The target was a bacterial acyl-homoserine-lactone synthase.

Target sequence: MFRLRRRVFKDRLGWTVSVSGDFEIDIYDTLDPTYLLAISEQGTVLGCVRLLPTTGPNMLSDTFAVLLGCKDAPRSEHVLESSRFCVDTERAPQIGHAGVNRATFALFAAMLETMRARGARSIVTVTDTRMERILRRAGWPLERLAPPQVLGQTTALAGLLHDSDRVLEAMYHHAGLDGAVVVLPGAGATAGLVSLEFTAQTG

Starting minibinder: MSLFDKAFREILKLFKKIQELMEVGADNPELQKEFLEALELFKEVYREYKKDPSDDSKFKKVYDKLARLKQKLLKEVNR

Structure prediction before any mutation:
């Protein structure tokens, strides 16, 4: 997971991030986040996203509050925060729909499942205009909280992703999945790591 | 703003500065190890804080460790 984040955020996007050997990490990784991982049948990590509650420290409110303009950061048990969304398109090139990677649809389905399991109705995210276009093509429209701003090499924004049965069903369909995809490690596992395993079929 | 919110913001500032210093050229395995130890210490202290939010006294230990690491990194970069 952290090697994938380095390739996407340091090497491809040029964000100023901390690296330790081959790993990209930040302070928010110490806050006991939930990680959703798209994992191949062979155990290779194909994509990831990080989720934090908005009731505690999170990346939007504590690092990227400038993206909110005049708005207050969400702080609600009904809103989760997502960050560090990435997919390894070299190792997972399969397109599910409209030029969007199949692993992306699987991660979106996992995000919807996880917000529902946590009693949340929406996810606030720090992202960029490239990911916003992907969300639009995928059929999960992003509600902008403020106009985008140039930060380093990217045009960044904060937005809301809303729960919807129609959206979830579309994500399953385009990912080639039959239903619920989130797999938690073992009985008694605590928050901090959630694995998404799927046996992706060509299709 | 809670006492935790203030402590977290100060710790966040230190982490960000340390990350910048390590990126610029602090190629020192001992300092990299200290950084990873500081991350682990913060993770432990935060977990304890979530169990008992009335006790934020242990964040000072994290702050002091990071402040010392920042000074070591500044010396390394300016050498």
């Amino acid at each position: 997971m952290f090697r994938l984040r380095r390739r996407v955020f340091k090497d491809r996007l040029g964000w100023t991030v901390s690296v330790s050997g081959d790993f990209e990490i930040d302070i928010y990784d110490t806050l006991d986040p939930t990680y959703l991982l798209a994992i191949s049948e062979q155990g290779t990590v194909l994509g990831c996203v990080r989720l934090l509650p908005t009731t505690g420290p999170n990346m939007l409110s504590d690092t990227f509050a400038v993206l909110l303009g005049c708005k207050d950061a969400p702080r609600s048990e009904h809103v989760l925060e997502s960050s560090r969304f990435c997919v390894d398109t070299e190792r997972a090139p399969q397109i599910g729909h409209a030029g969007v990677n199949r692993a992306t649809f699987a991660l979106f389905a996992a995000m919807l499942e996880t917000m529902r399991a946590r009693g949340a109705r929406s996810i606030v995210t720090v992202t960029d205009t490239r990911m916003e276009r992907i969300l639009r093509r995928a059929g999960w429209p992003l509600e902008r909280l403020a106009p985008p701003q140039v930060l380093g090499q990217t045009t960044a924004l904060a937005g809301l992703l809303h729960d919807s049965d129609r959206v979830l069903e579309a994500m399953y369909h385009h990912a080639g999945l039959d239903g619920a995809v989130v797999v938690l490690p073992g009985a008694g596992a605590t928050a901090g790591l959630v694995s998404l395993e799927f046996t992706a079929q060509t299709g | 703003m809670s006492l935790f919110d203030k402590a977290f913001r100060e710790i966040l500032k230190l982490f960000k500065k340390i990350q910048e210093l390590m990126e610029v050229g602090a190629d020192n395995p001992e300092l990299q190890k200290e950084f990873l130890e500081a991350l682990e210490l913060f993770k432990e202290v935060y977990r304890e804080y979530k169990k008992d939010p009335s006790d934020d006294s242990k964040f000072k230990k994290v702050y002091d460790k990071l402040a010392r690491l920042k000074q070591k990194l500044l010396k390394e970069v300016n050498r």

All structures and binding outcomes here were computed, not measured in experiments.

The first variant, F8V/F15N, replaced two aromatic residues in binder helix 1: F8 lay against target P57 and D62, and F15 against target I27. Its predicted bond with the target was far weaker than that of the starting design, which remained the template. No reliable bound arrangement emerged. Both replacements were smaller and one was polar, so lost hydrophobic coverage was a plausible cause.

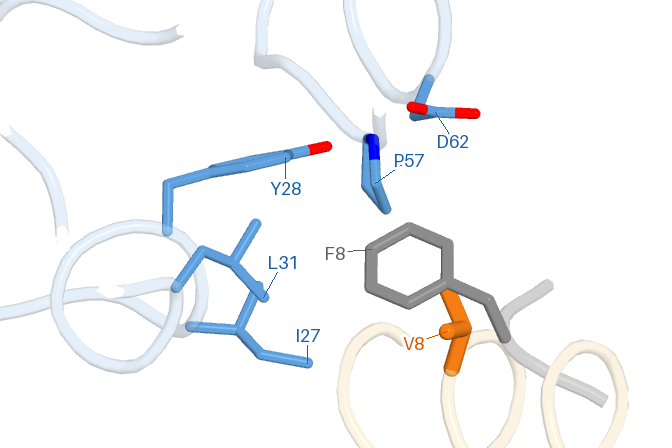
F8V overlaid on the earlier pose near target I27, P57 and D62, with the old side chain gray, the new orange and target residues blue. The close-ups each come from a single predicted structure, whose polar contacts are dashed; the description keeps to bonds found in a majority of the models.

K43R/K65F changed K43 in helix 2, which touched target T30, and K65 in helix 3, which had no lasting target contact. Predicted binding was better than the template's, and this variant became the new template. R43 still touched T30 and F65 stayed off the interface, so the contacts did not explain the gain.

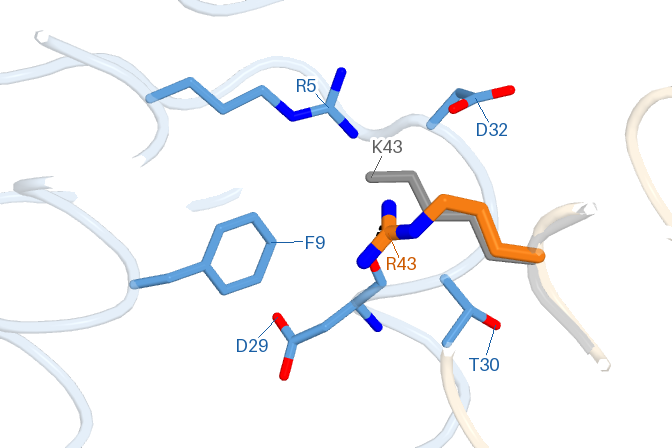
K43R near target D29, T30 and D32, with the old binder overlaid on the new pose.

M22V/K50I altered M22, a helix 1 residue without a steady partner, and K50, which formed a salt bridge from helix 2 to target D32. The variant was predicted to underperform the template badly and was dropped. It had no dependable pose. Isoleucine cannot pair with a carboxylate, and valine suits a helix less well than methionine, so either mutation could have contributed.

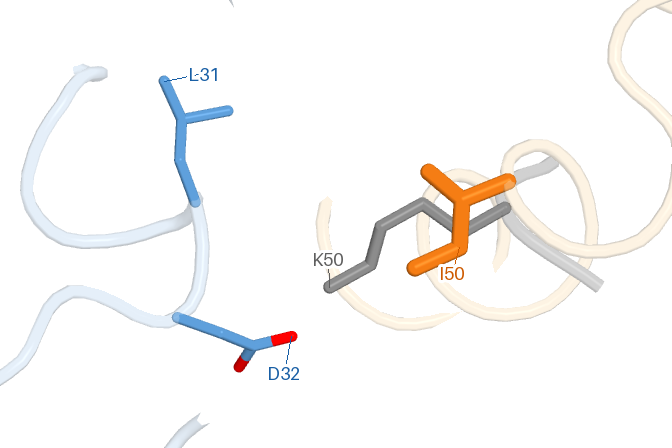
K50I overlaid on the earlier pose near target L31 and D32.

F4Y/E23K changed two helix 1 residues: F4, resting on target P57, and E23, which had no steady contact in this template. If tested, it would be expected to come out behind the template, so it was set aside. Y4 still met P57, and K23 formed a salt bridge with target D22. The contacts left the decline unexplained, but showed that an added charge pair need not mean a better design.

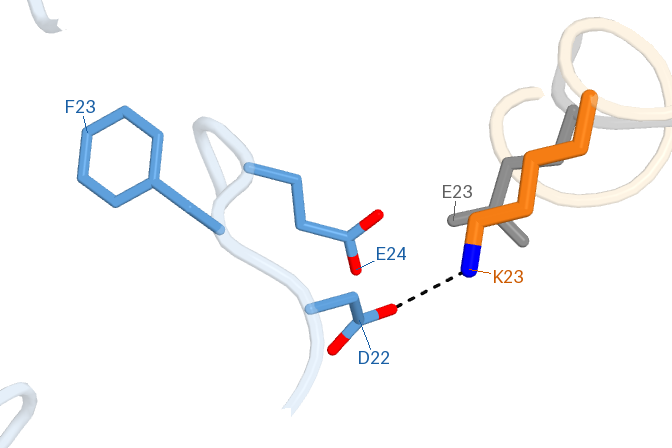
E23K near target D22, F23 and E24.

F35R/E40M replaced two helix 2 residues, neither consistently touching the target. The modelled bond was stronger than the template's, and both mutations were carried forward. R35 lay against target S18 and hydrogen-bonded to S18, S20 and the backbone of I25, while M40 only grazed I25. Binder Q32 gained hydrogen bonds to target S20 and G21, though binder K16 left target T63. Arginine's reach and hydrogen-bond donors probably suited this polar loop, although its effect was not isolated.

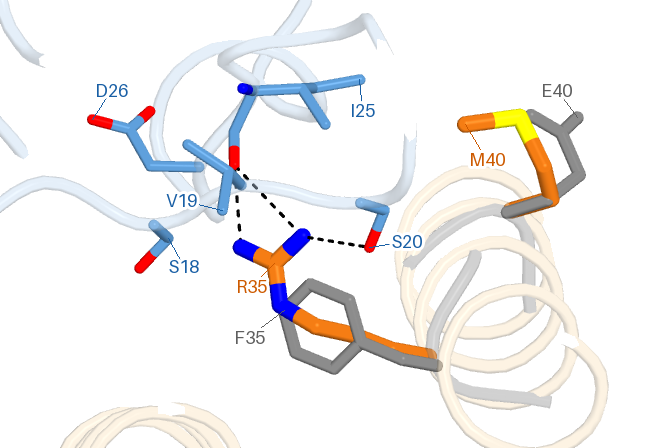
F35R/E40M near target S18, S20 and I25, with the old binder overlaid on the new pose.

Q19M/E23Y changed Q19 in helix 1, which touched target S18 and hydrogen-bonded to the V17 backbone, and E23, which brushed target T16 and V17. Predicted binding was on par with the template, which was retained. M19 met target F23, while Y23 found no steady partner. Binder Q32 lost its hydrogen bonds, and binder R35 its bond to S18. New nonpolar contact may have offset the polar losses.

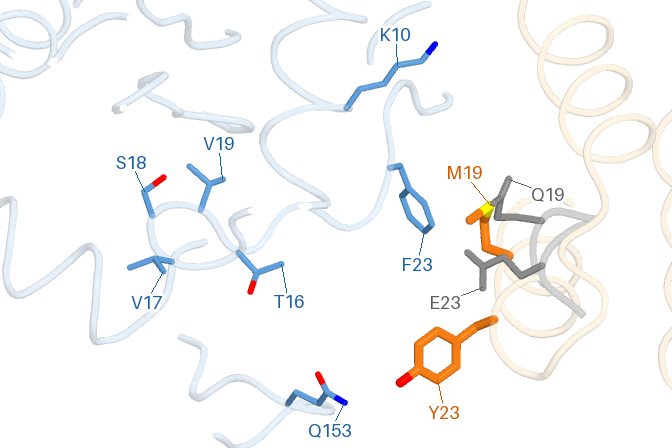
Q19M/E23Y near target V17, S18 and F23.

L12Y enlarged a helix 1 residue that sat against target D62. This variant matched the template in predicted binding and was not adopted. Y12 touched target I27 and hydrogen-bonded to T63, but binder R35 eased away from target S18 and binder L39 from I27. The larger ring apparently traded some contacts for others.

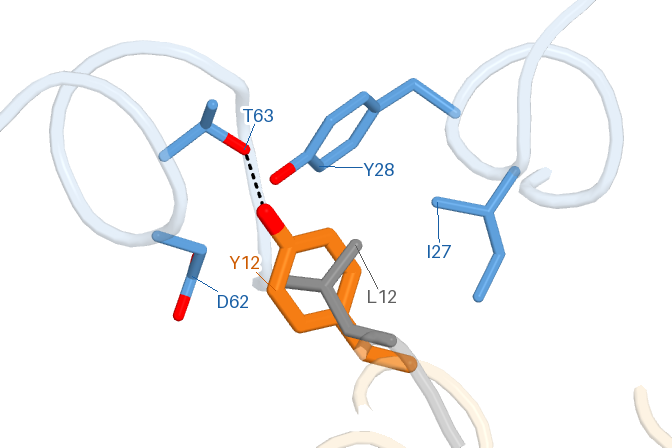
L12Y near target I27, D62 and T63.

E23S/L39V shortened E23, with its light contact to target T16 and V17, and L39, which nestled from helix 2 against target I25, I27 and T30. It would be expected to finish far behind the template, and was discarded. Its placement on the target was uncertain. Valine may have been too short to cover that largely hydrophobic patch, though a cost from S23 could not be excluded.

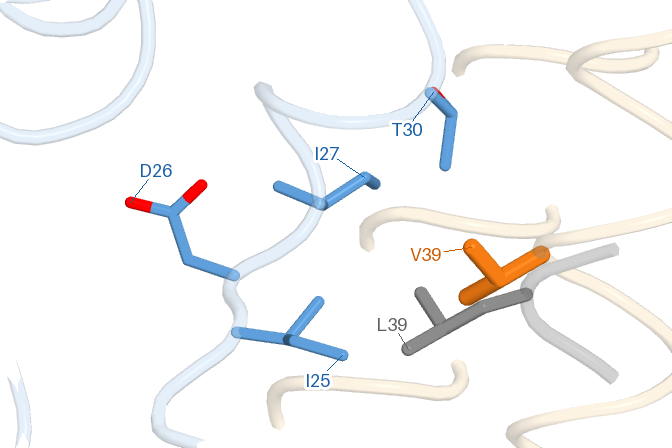
L39V near target I25, I27 and T30.

R47H replaced a helix 2 arginine that lay against target D32 and formed a salt bridge with it. The predicted bond was about as strong as in the template, which stayed in place. H47 still touched D32, now through a hydrogen bond, suggesting that a polar partner could suffice here without a full positive charge.

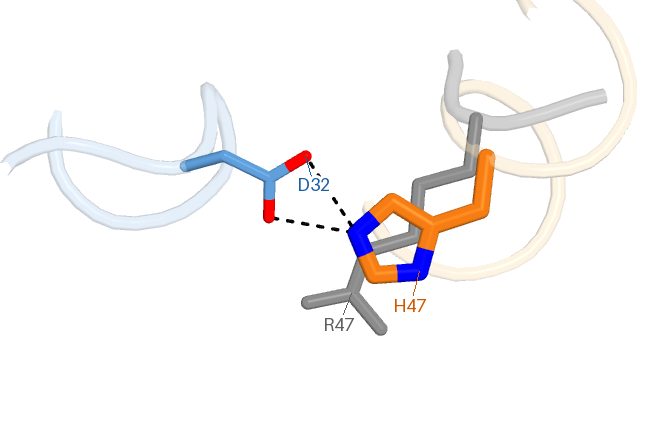
R47H beside target D32.

L12N/L14V changed L12, next to target D62, and L14, a helix 1 residue without steady target contact. Computed binding was worse than the template's, and neither mutation was kept. N12 only skimmed target I27, and V14 stayed out of contact. Binder I11 reached I27 while F15 lost it, and binder Q19 and R35 both loosened from target S18. Smaller side chains may have let helix 1 settle less favorably.

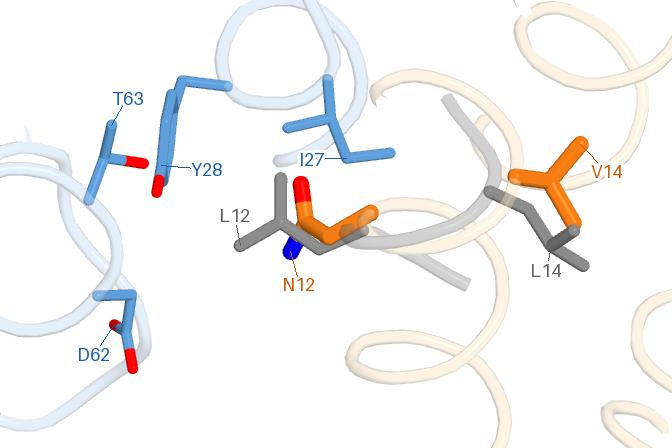
L12N/L14V near target I27, D62 and T63.

D5E lengthened an acidic residue early in helix 1 that had no regular target partner. The variant was predicted to outperform the template and took its place. E5 formed a salt bridge with target R75, and binder K16 regained target T63. The extra methylene probably brought the same negative charge within reach of the arginine.

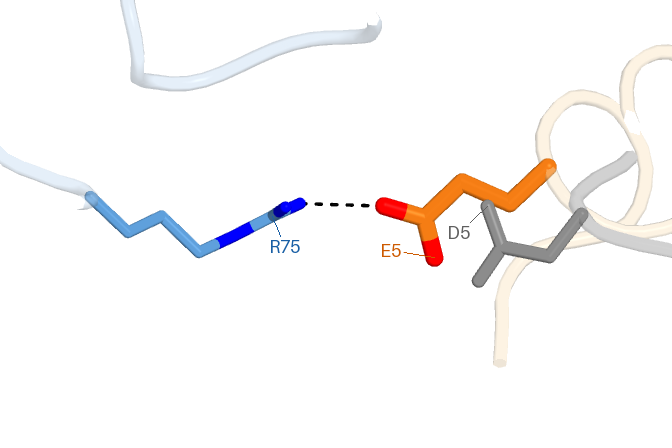
D5E beside target R75.

K6R/L12N paired a change at K6, a helix 1 residue with no steady contact, with replacement of the leucine touching target D62. If tested, it should fall behind the template according to the prediction, so it was dropped. R6 found no partner, N12 touched target I27 instead of D62, and binder Q32 lost its hydrogen bonds to target S20 and G21. Position 12 was the likelier cause, being at the interface.

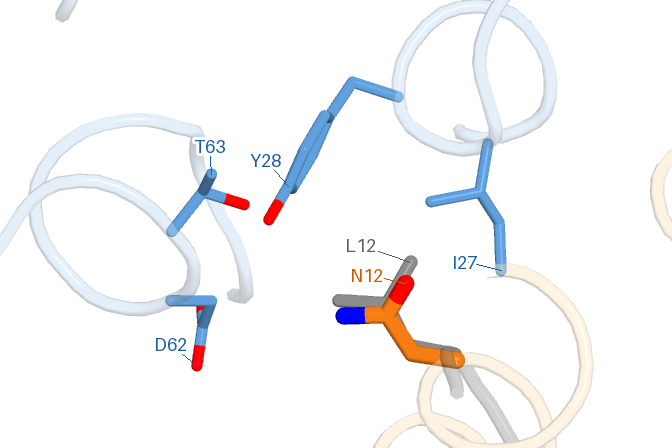
L12N near target I27, D62 and T63.

R35F/R43K restored two starting residues, replacing R35, bonded to target S18, S20 and I25, and R43, which touched target T30. The modelled bond was much weaker than the template's, and both arginines stayed. K43 kept T30, but F35 made only glancing contact with the serines. Binder L36 shifted from target I25 to S20, binder F8 lost target L31, and binder L39 lost target I27. Phenylalanine's inability to hydrogen-bond was the most evident explanation, although K43 may have contributed.

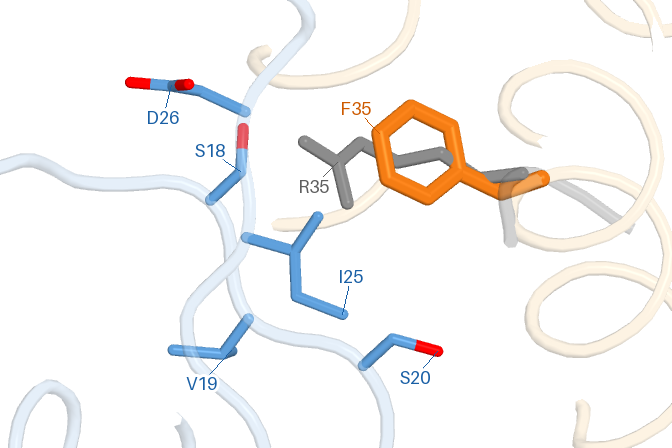
R35F near target S18, S20 and I25.

R35Y/F42Q replaced the same loop-binding arginine along with F42, which covered target I27, T30 and L31 from helix 2. Predicted binding was worse than that of the template, which was kept. Y35 touched and hydrogen-bonded to target S18 but missed S20 and I25. Q42 retained only T30, and binder L36 lost target I25. A hydroxyl probably replaced only part of arginine's network, while glutamine was a poor partner for hydrophobic I27 and L31.

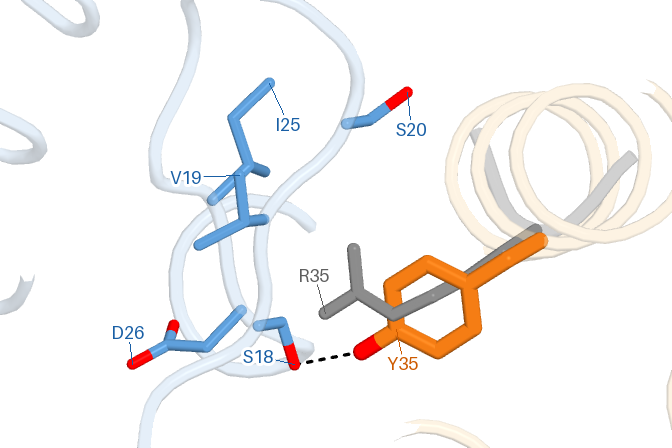
R35Y near target S18, S20 and I25.

R43Q/K50Y removed two positive charges from helix 2, where R43 touched target T30 and K50 paired with target D32. The variant underperformed the template in predicted binding and was not retained. Q43 still met T30, Y50 had no lasting contact, and binder E5 lost its salt bridge to target R75. As with K50I, removing a charged partner for D32 was a plausible cause, though neither variant isolated it.

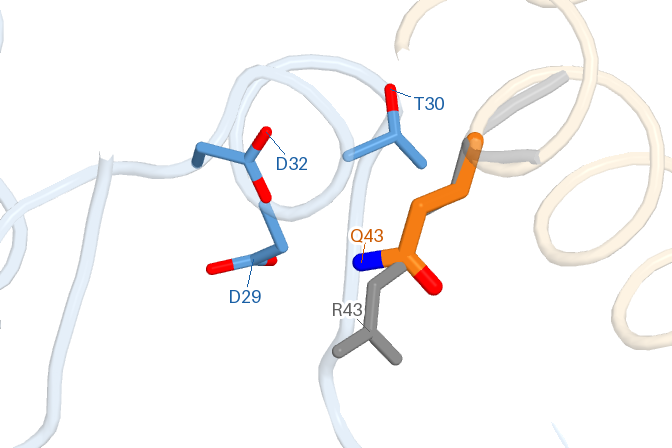
R43Q near target D29, T30 and D32.

L12N alone replaced the leucine against target D62. It would be expected to come out behind the template, and leucine was kept. N12 touched target I27, while binder E5 lost target R75, binder Q32 lost target G21, and binder R47 sat less closely against target D32. This mutation was thus unfavorable by itself. Since tyrosine had been tolerated, position 12 seemed to need bulk and nonpolar surface.

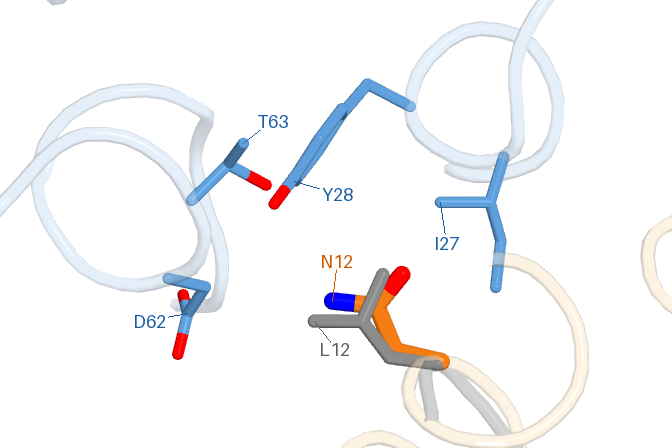
L12N near target I27, D62 and T63.

E23T/L39H changed E23, at the fringe of target T16 and V17, and L39, seated against target I25, I27 and T30. The predicted bond was far weaker than in the template, and the variant was dropped. T23 had no steady contact, and H39 kept I25 and T30 but not I27. Binder F8, K16 and Q32 lost contacts with target Y28, T63 and S20, respectively. A polar ring probably fitted the patch poorly, although, as with L39V, position 23 had changed too.

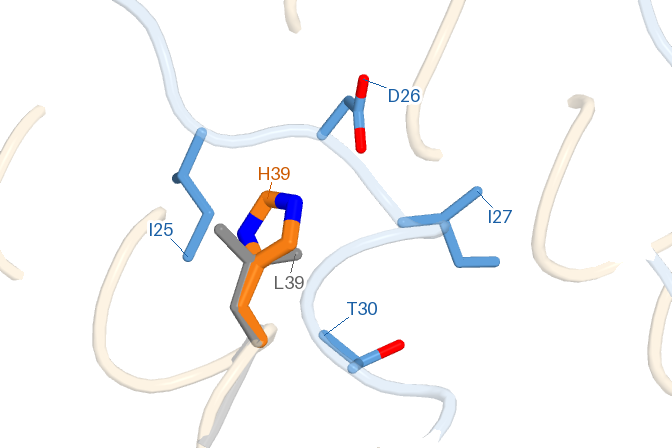
L39H near target I25, I27 and T30, with the old binder overlaid on the new pose.

The best design carried D5E/F35R/E40M/K43R/K65F and was predicted to bind far better than the starting design, with a confidently modelled interface.

Final sequence: MSLFEKAFREILKLFKKIQELMEVGADNPELQKERLEALMLFREVYREYKKDPSDDSKFKKVYDFLARLKQKLLKEVNR

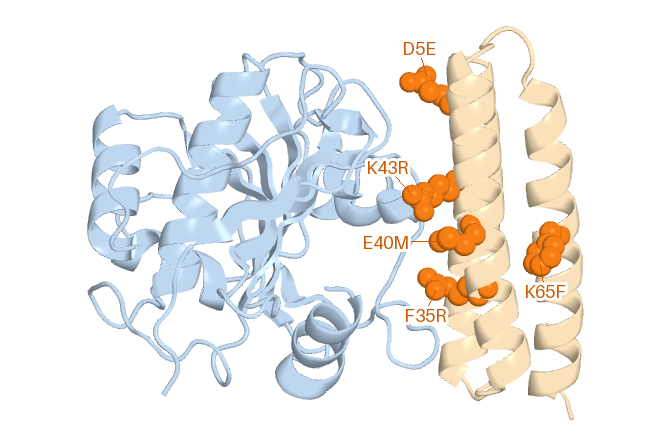
The final complex, with the target pale blue, the binder pale orange and side chains differing from the start as orange spheres.

For this target, the predictions favored a hydrophobic center, with binder F8, F15, L39 and F42 covering target I27 and nearby I25, Y28, T30 and L31. Binder F4 and Y46 extended this surface to target P57 and L31, and position 12 preferred leucine or tyrosine to asparagine.

Around that center, they favored polar side chains with enough reach: binder E5 for target R75, binder R35 for target S18, S20 and the I25 backbone, and binder K50 with arginine or histidine at 47 for target D32. They argued against smaller or more polar residues in the center, aromatics at 35 and uncharged residues at 50, though this evidence came mostly from paired mutations.